User: The target is an N-acetyltransferase from Paenibacillus.

Target sequence: MNRTPPLSPGGRFETGRLYLRLLAPEDALALLDYRQRNRAEHAPWEPVRGEAFFTAEAQQAAIRGFEDESATDRAYSFGVFHQPDGLLIGTVRLSHIGRGPFQNAYVGYSIDAAYGGRGLMTEALRECLRIAFGPLGLHRVQAAIIPRNVRSLRVAEKCGFVRIGLSPRYLNIAGVWEDHILFALTSEDFG

Starting binder: DEDDEEADFLEFKKEMRKLLKLLKKKYGKEMKASGKSLFRFFRKDGNFPLLIRRIRTLYEAVK

None of these binders has been made or tested, so all structures and binding effects are predictions.

Tell me if L23F in the binder compromises binding.

Expert: Yes, predicted binding is compromised. L23, in the binder's first helix, rests against the target's L29. With phenylalanine there, the binder has no reliable placement, perhaps because the ring crowds this spot. The starting binder remains the parent sequence.

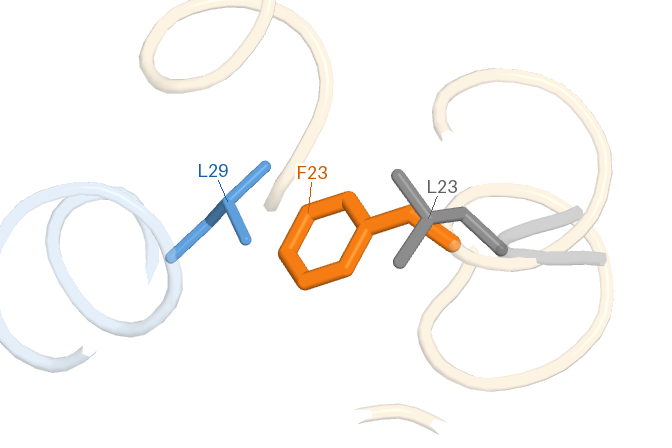
L23F beside the target's L29, with the old side chain gray, the new one orange and target residues blue. Here and below, any dashes link polar atoms that lie close in one sampled model; some don't hold up in repeat predictions, and the text doesn't count them.

User: Does M31F+G35A weaken or strengthen binding to the target?

Expert: It strengthens predicted binding and becomes the parent sequence. Both substitutions lie in the second helix. M31 meets the target's A28 and Q60, and F31 adds L29 and A56, suggesting that the ring fills a largely nonpolar patch more fully. A35, like the glycine, only grazes L29, though alanine generally steadies a helix. The binder's E30 also gains a salt bridge to the target's R64. Neither substitution can be credited alone.

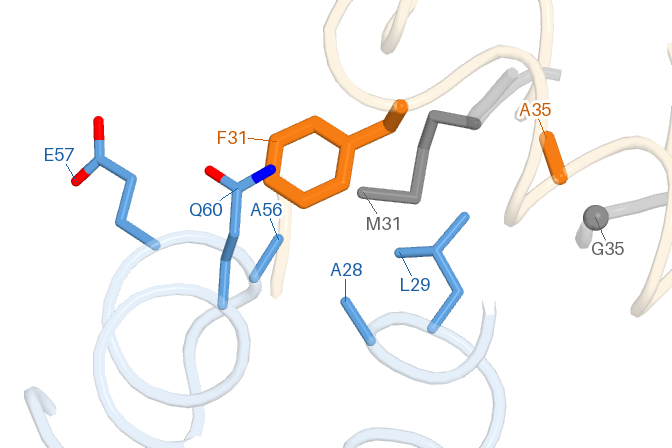
M31F+G35A with the target's A28, L29, A56, E57 and Q60.

User: Could S34N cost the binder some of its grip on the target?

Expert: Yes, the modelled grip loosens. The binder's S34, in the second helix, hydrogen-bonds to the target's backbone at E26, A28 and L29. Asparagine leaves the pose uncertain. It can form hydrogen bonds too, but is probably too long to sit so near the backbone.

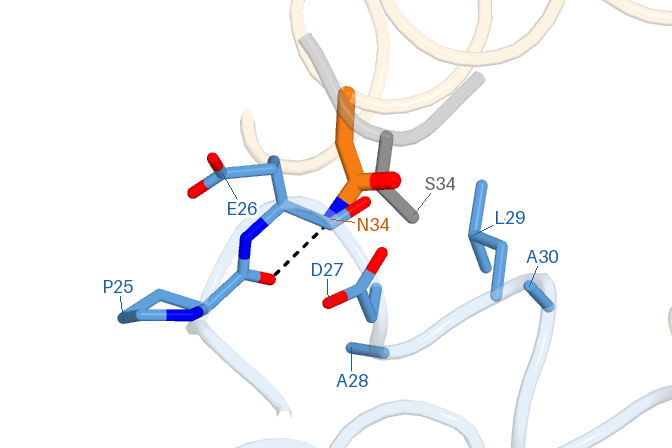
S34N beside the target's P25 through A30.

User: Is binding to the target worse or better with L58N?

Expert: Worse, in the prediction. L58, in the binder's third helix, lies against the target's L32 and D33. The asparagine variant has no dependable pose, plausibly because a polar amide is a poor partner for L32.

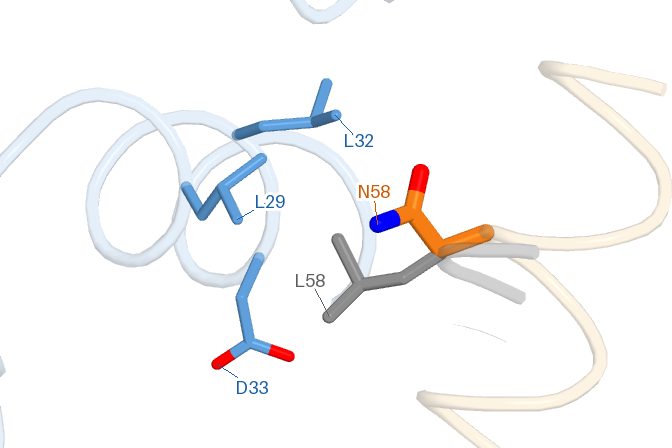
L58N laid onto the parent's pose, near the target's L29, L32 and D33.

User: Would the L23I+F31Y variant bind the target weaker than the parent sequence, or stronger?

Expert: Much weaker, the prediction suggests. In the parent, L23 only brushes the target's L29, while F31 nestles among A28, L29, A56 and Q60. The variant cannot be placed with confidence. Tyrosine's hydroxyl may not suit that patch, but the branched isoleucine could also be responsible.

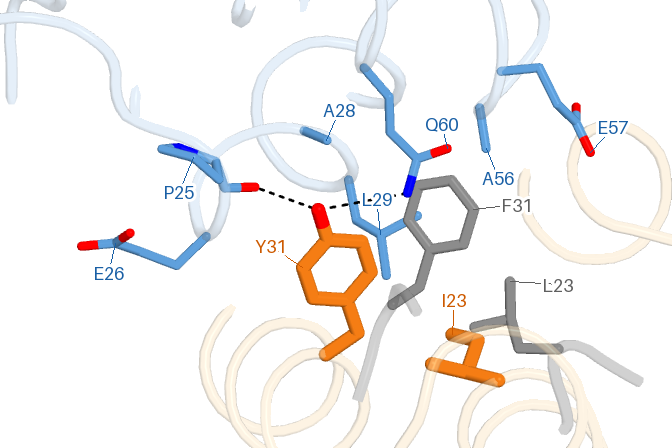
L23I+F31Y with target residues including A28, L29, A56 and Q60.

User: Tell me if F31T+L58K compromises binding.

Expert: Yes, predicted binding is badly compromised, and no clear pose emerges. Threonine removes the ring that covers the target's A28, L29 and A56, while lysine puts a charge where leucine meets the target's L32. Either could explain the loss, even with the target's acidic D33 near the lysine.

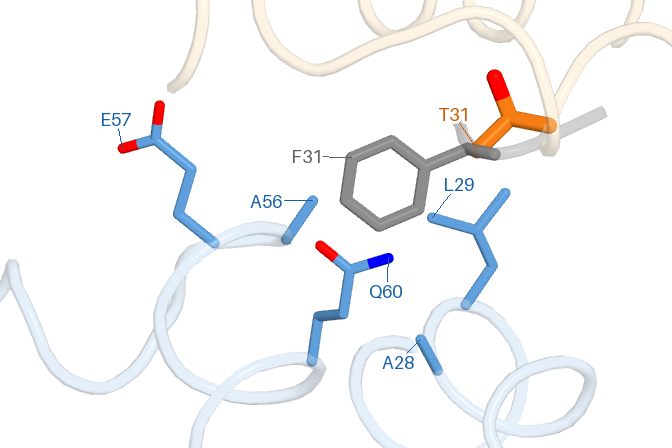
F31T from this variant, laid onto the parent's pose near the target's A28, L29, A56 and Q60.

User: Does F41Q weaken or strengthen binding to the target?

Expert: It greatly strengthens predicted binding, and this candidate becomes the parent sequence. F41, in the second helix, touches G86 in a target loop. Glutamine keeps that contact and reaches L87 as well. A flexible polar side chain may follow the loop better than a rigid ring, though the added contact hardly explains so large a gain.

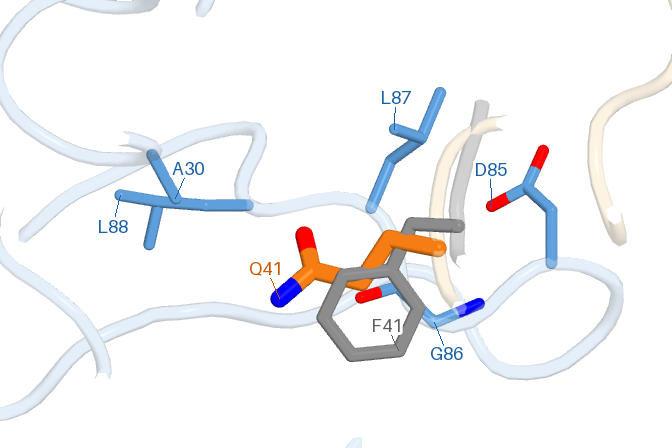
F41Q with the target's A30 and loop residues D85 through L88.

User: Could Q41I+F42R cost the binder some of its grip on the target?

Expert: Yes, the computed grip loosens sharply. In the parent, Q41 meets the target's G86 and L87, and F42 leans on L87. Neither replacement holds a stable contact, and the binder's K44 and D45 lose the loop too. This stretch appears to come away from the target, though the two substitutions' effects cannot be separated.

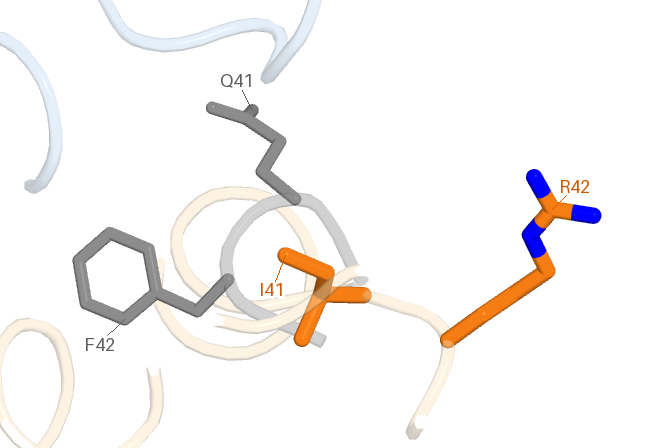
Q41I+F42R, with the old binder laid onto the new pose and no target residue close enough to be drawn.

User: Is binding to the target worse or better with A35R?

Expert: It is predicted to be far worse. Arginine makes fuller contact with the target's L29 than alanine does, but the binder's E30 loses the target's Q60 and R64, and its D45 loses L87. The long side chain probably nudges the second helix out of position, costing contacts on both sides.

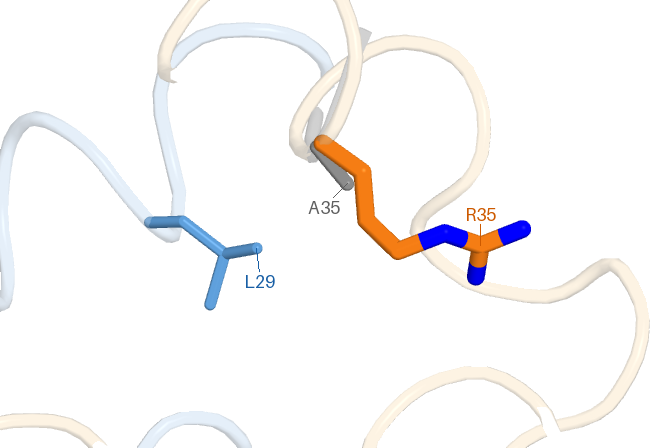
A35R beside the target's L29.

User: Would the L38E variant bind the target weaker than the parent sequence, or stronger?

Expert: Far weaker, going by the model. L38, in the second helix, covers the target's L29 and A30. With glutamate the pose becomes doubtful, likely because burying a charge against those nonpolar residues is costly.

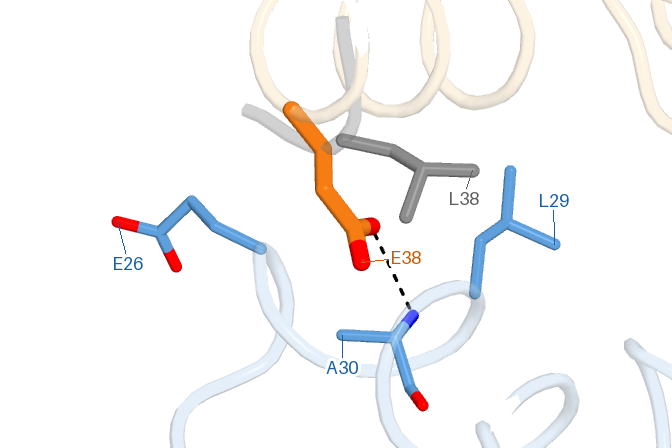
L38E near the target's E26, L29 and A30.

User: Tell me if F31H compromises binding.

Expert: Yes, severely, according to the prediction. Histidine still touches the target's A56 and Q60 and even hydrogen-bonds to Q60, but it gives up A28 and L29. The new bond apparently cannot make up for the lost nonpolar contact.

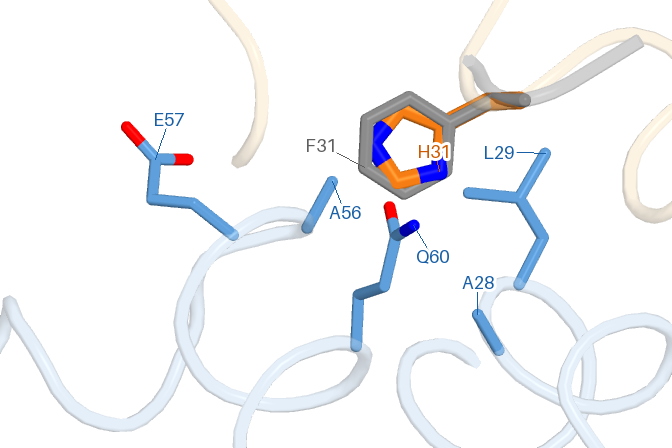
F31H among the target's A28, L29, A56, E57 and Q60.

User: Does R54E weaken or strengthen binding to the target?

Expert: It weakens predicted binding substantially. The binder's R54, in the third helix, forms a salt bridge with the target's D33 while lying against the like-charged R37. Glutamate might seem to suit R37, yet the variant finds no convincing pose. Turning attraction to D33 into repulsion probably matters more.

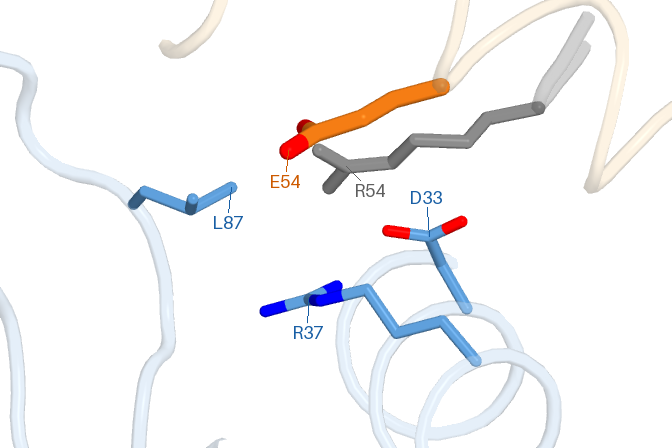
R54E with the target's D33, R37 and L87.

User: Could F31S cost the binder some of its grip on the target?

Expert: Yes, much of the predicted grip goes, and the pose is uncertain. Serine is too small to span the target's A28, L29, A56 and Q60 as phenylalanine does. Together with the histidine result, this suggests that the position needs nonpolar bulk.

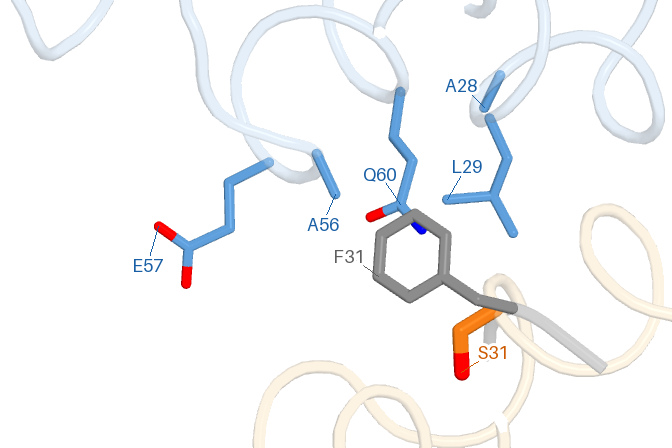
F31S near the target's A28, L29, A56, E57 and Q60.

User: Is binding to the target worse or better with Y27F?

Expert: Neither; predicted binding is about the same. The binder's Y27, in the first helix, rests against the target's E57 and hydrogen-bonds to it. Phenylalanine keeps the contact without the bond, so the hydroxyl seems to add little. The parent sequence retains tyrosine.

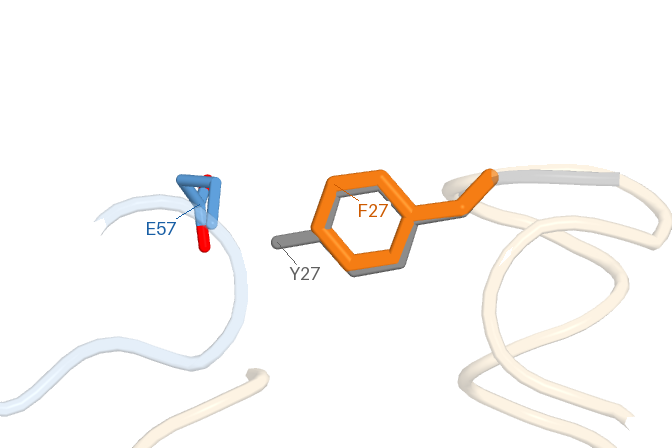
Y27F beside the target's E57.

User: Would the A61I variant bind the target weaker than the parent sequence, or stronger?

Expert: Stronger, most likely, and on that prediction it becomes the parent sequence. A61, in the third helix, only skims the target's L32, Q36 and F54. Isoleucine settles against Q36, and the binder's T57 now meets Q36 too. The larger side chain seems to close a gap that alanine leaves.

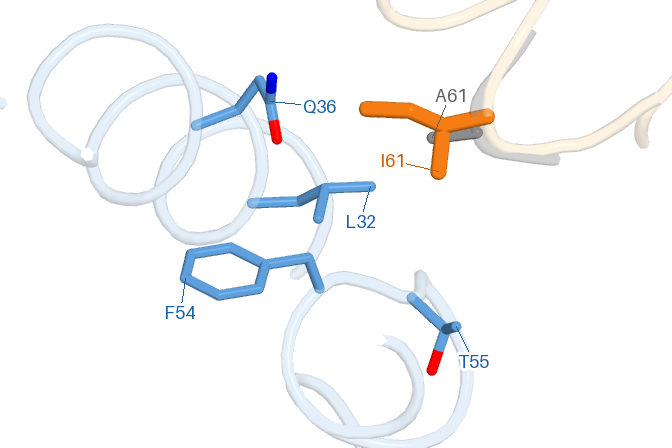
A61I with the target's L32, Q36, F54 and T55.

User: Tell me if L38F compromises binding.

Expert: Yes, computed binding suffers heavily. Phenylalanine keeps leucine's contacts with the target's L29 and A30 and adds D33. Other contacts shift, however: the binder's E30 loses a backbone hydrogen bond with the target's Q60, while its K44 and D45 lose D85 and L87, respectively. Despite some new contacts elsewhere, the ring appears too bulky for the helix to sit as before.

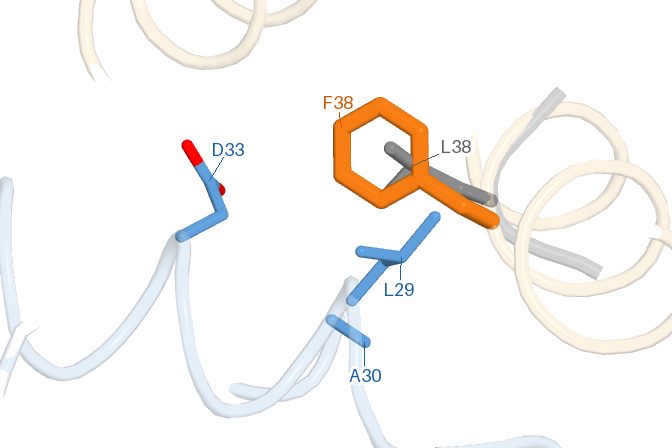
L38F against the target's L29, A30 and D33.

User: Does L23F+E30M weaken or strengthen binding to the target?

Expert: It weakens predicted binding considerably. F23 meets the target's L29 more fully than leucine does, but M30 scarcely reaches the target's Q60, where E30 has close contact and a backbone hydrogen bond. That loss may contribute, although L23F alone is also unfavorable in the starting binder.

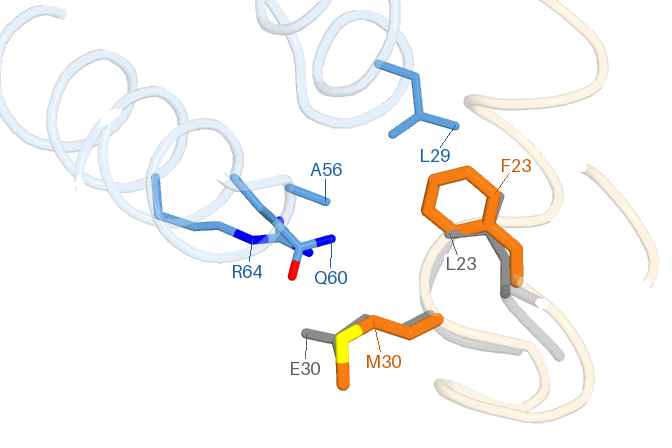
L23F+E30M with the target's L29, A56, Q60 and R64.

User: Could Y27S cost the binder some of its grip on the target?

Expert: Yes, the modelled grip loosens. Serine loses the hydrogen bond to the target's E57 and only just reaches that residue. The binder's F31 also trades contact with the target's L29 for E57. Since phenylalanine is tolerated at position 27, the ring is probably what counts, perhaps partly by keeping F31 in place.

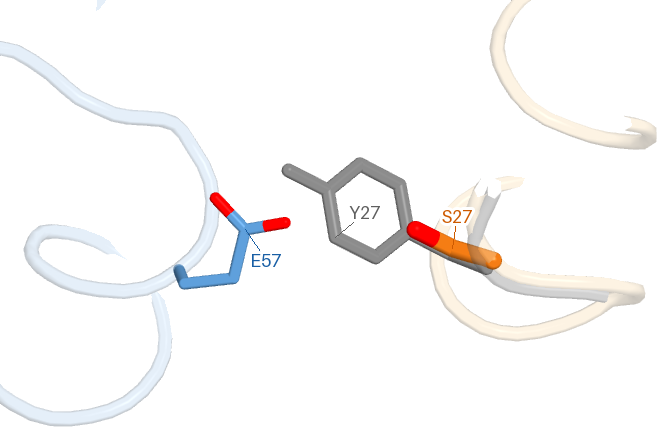
Y27S beside the target's E57.

User: Which design comes out best, and what does this target want from a binder?

Expert: The best carries M31F+G35A+F41Q+A61I. It is predicted to bind far better than the starting binder, and its interface is modelled with confidence.

Final sequence: DEDDEEADFLEFKKEMRKLLKLLKKKYGKEFKASAKSLFRQFRKDGNFPLLIRRIRTLYEIVK

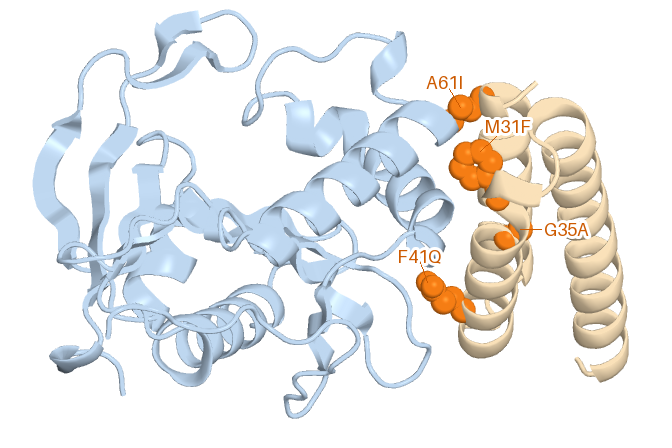
The whole final complex, with the target pale blue, the binder pale orange and side chains that differ from the start as orange spheres.

The predictions favor a second helix fitted closely around the target's L29. On the binder, that means phenylalanine at 31, a small serine at 34 to bond with the target's backbone, a small residue such as alanine at 35, and leucine at 38. Glutamine is favored at 41, against the target's G86 and L87. The binder's E30 and F42 look worth keeping, though each is changed only alongside another substitution.

In the first helix, the predictions favor leucine at 23 and an aromatic ring at 27, facing the target's E57. In the third, they favor arginine at 54 to pair with the target's D33, leucine at 58 against its L32, and isoleucine at 61 against its Q36.

They argue against polar replacements at binder positions 31, 38 and 58, a negative charge at 54, a small side chain at 27, and added bulk at 23, 34, 35 or 38. An extra contact is a poor trade when it appears to unseat the rest of the helix.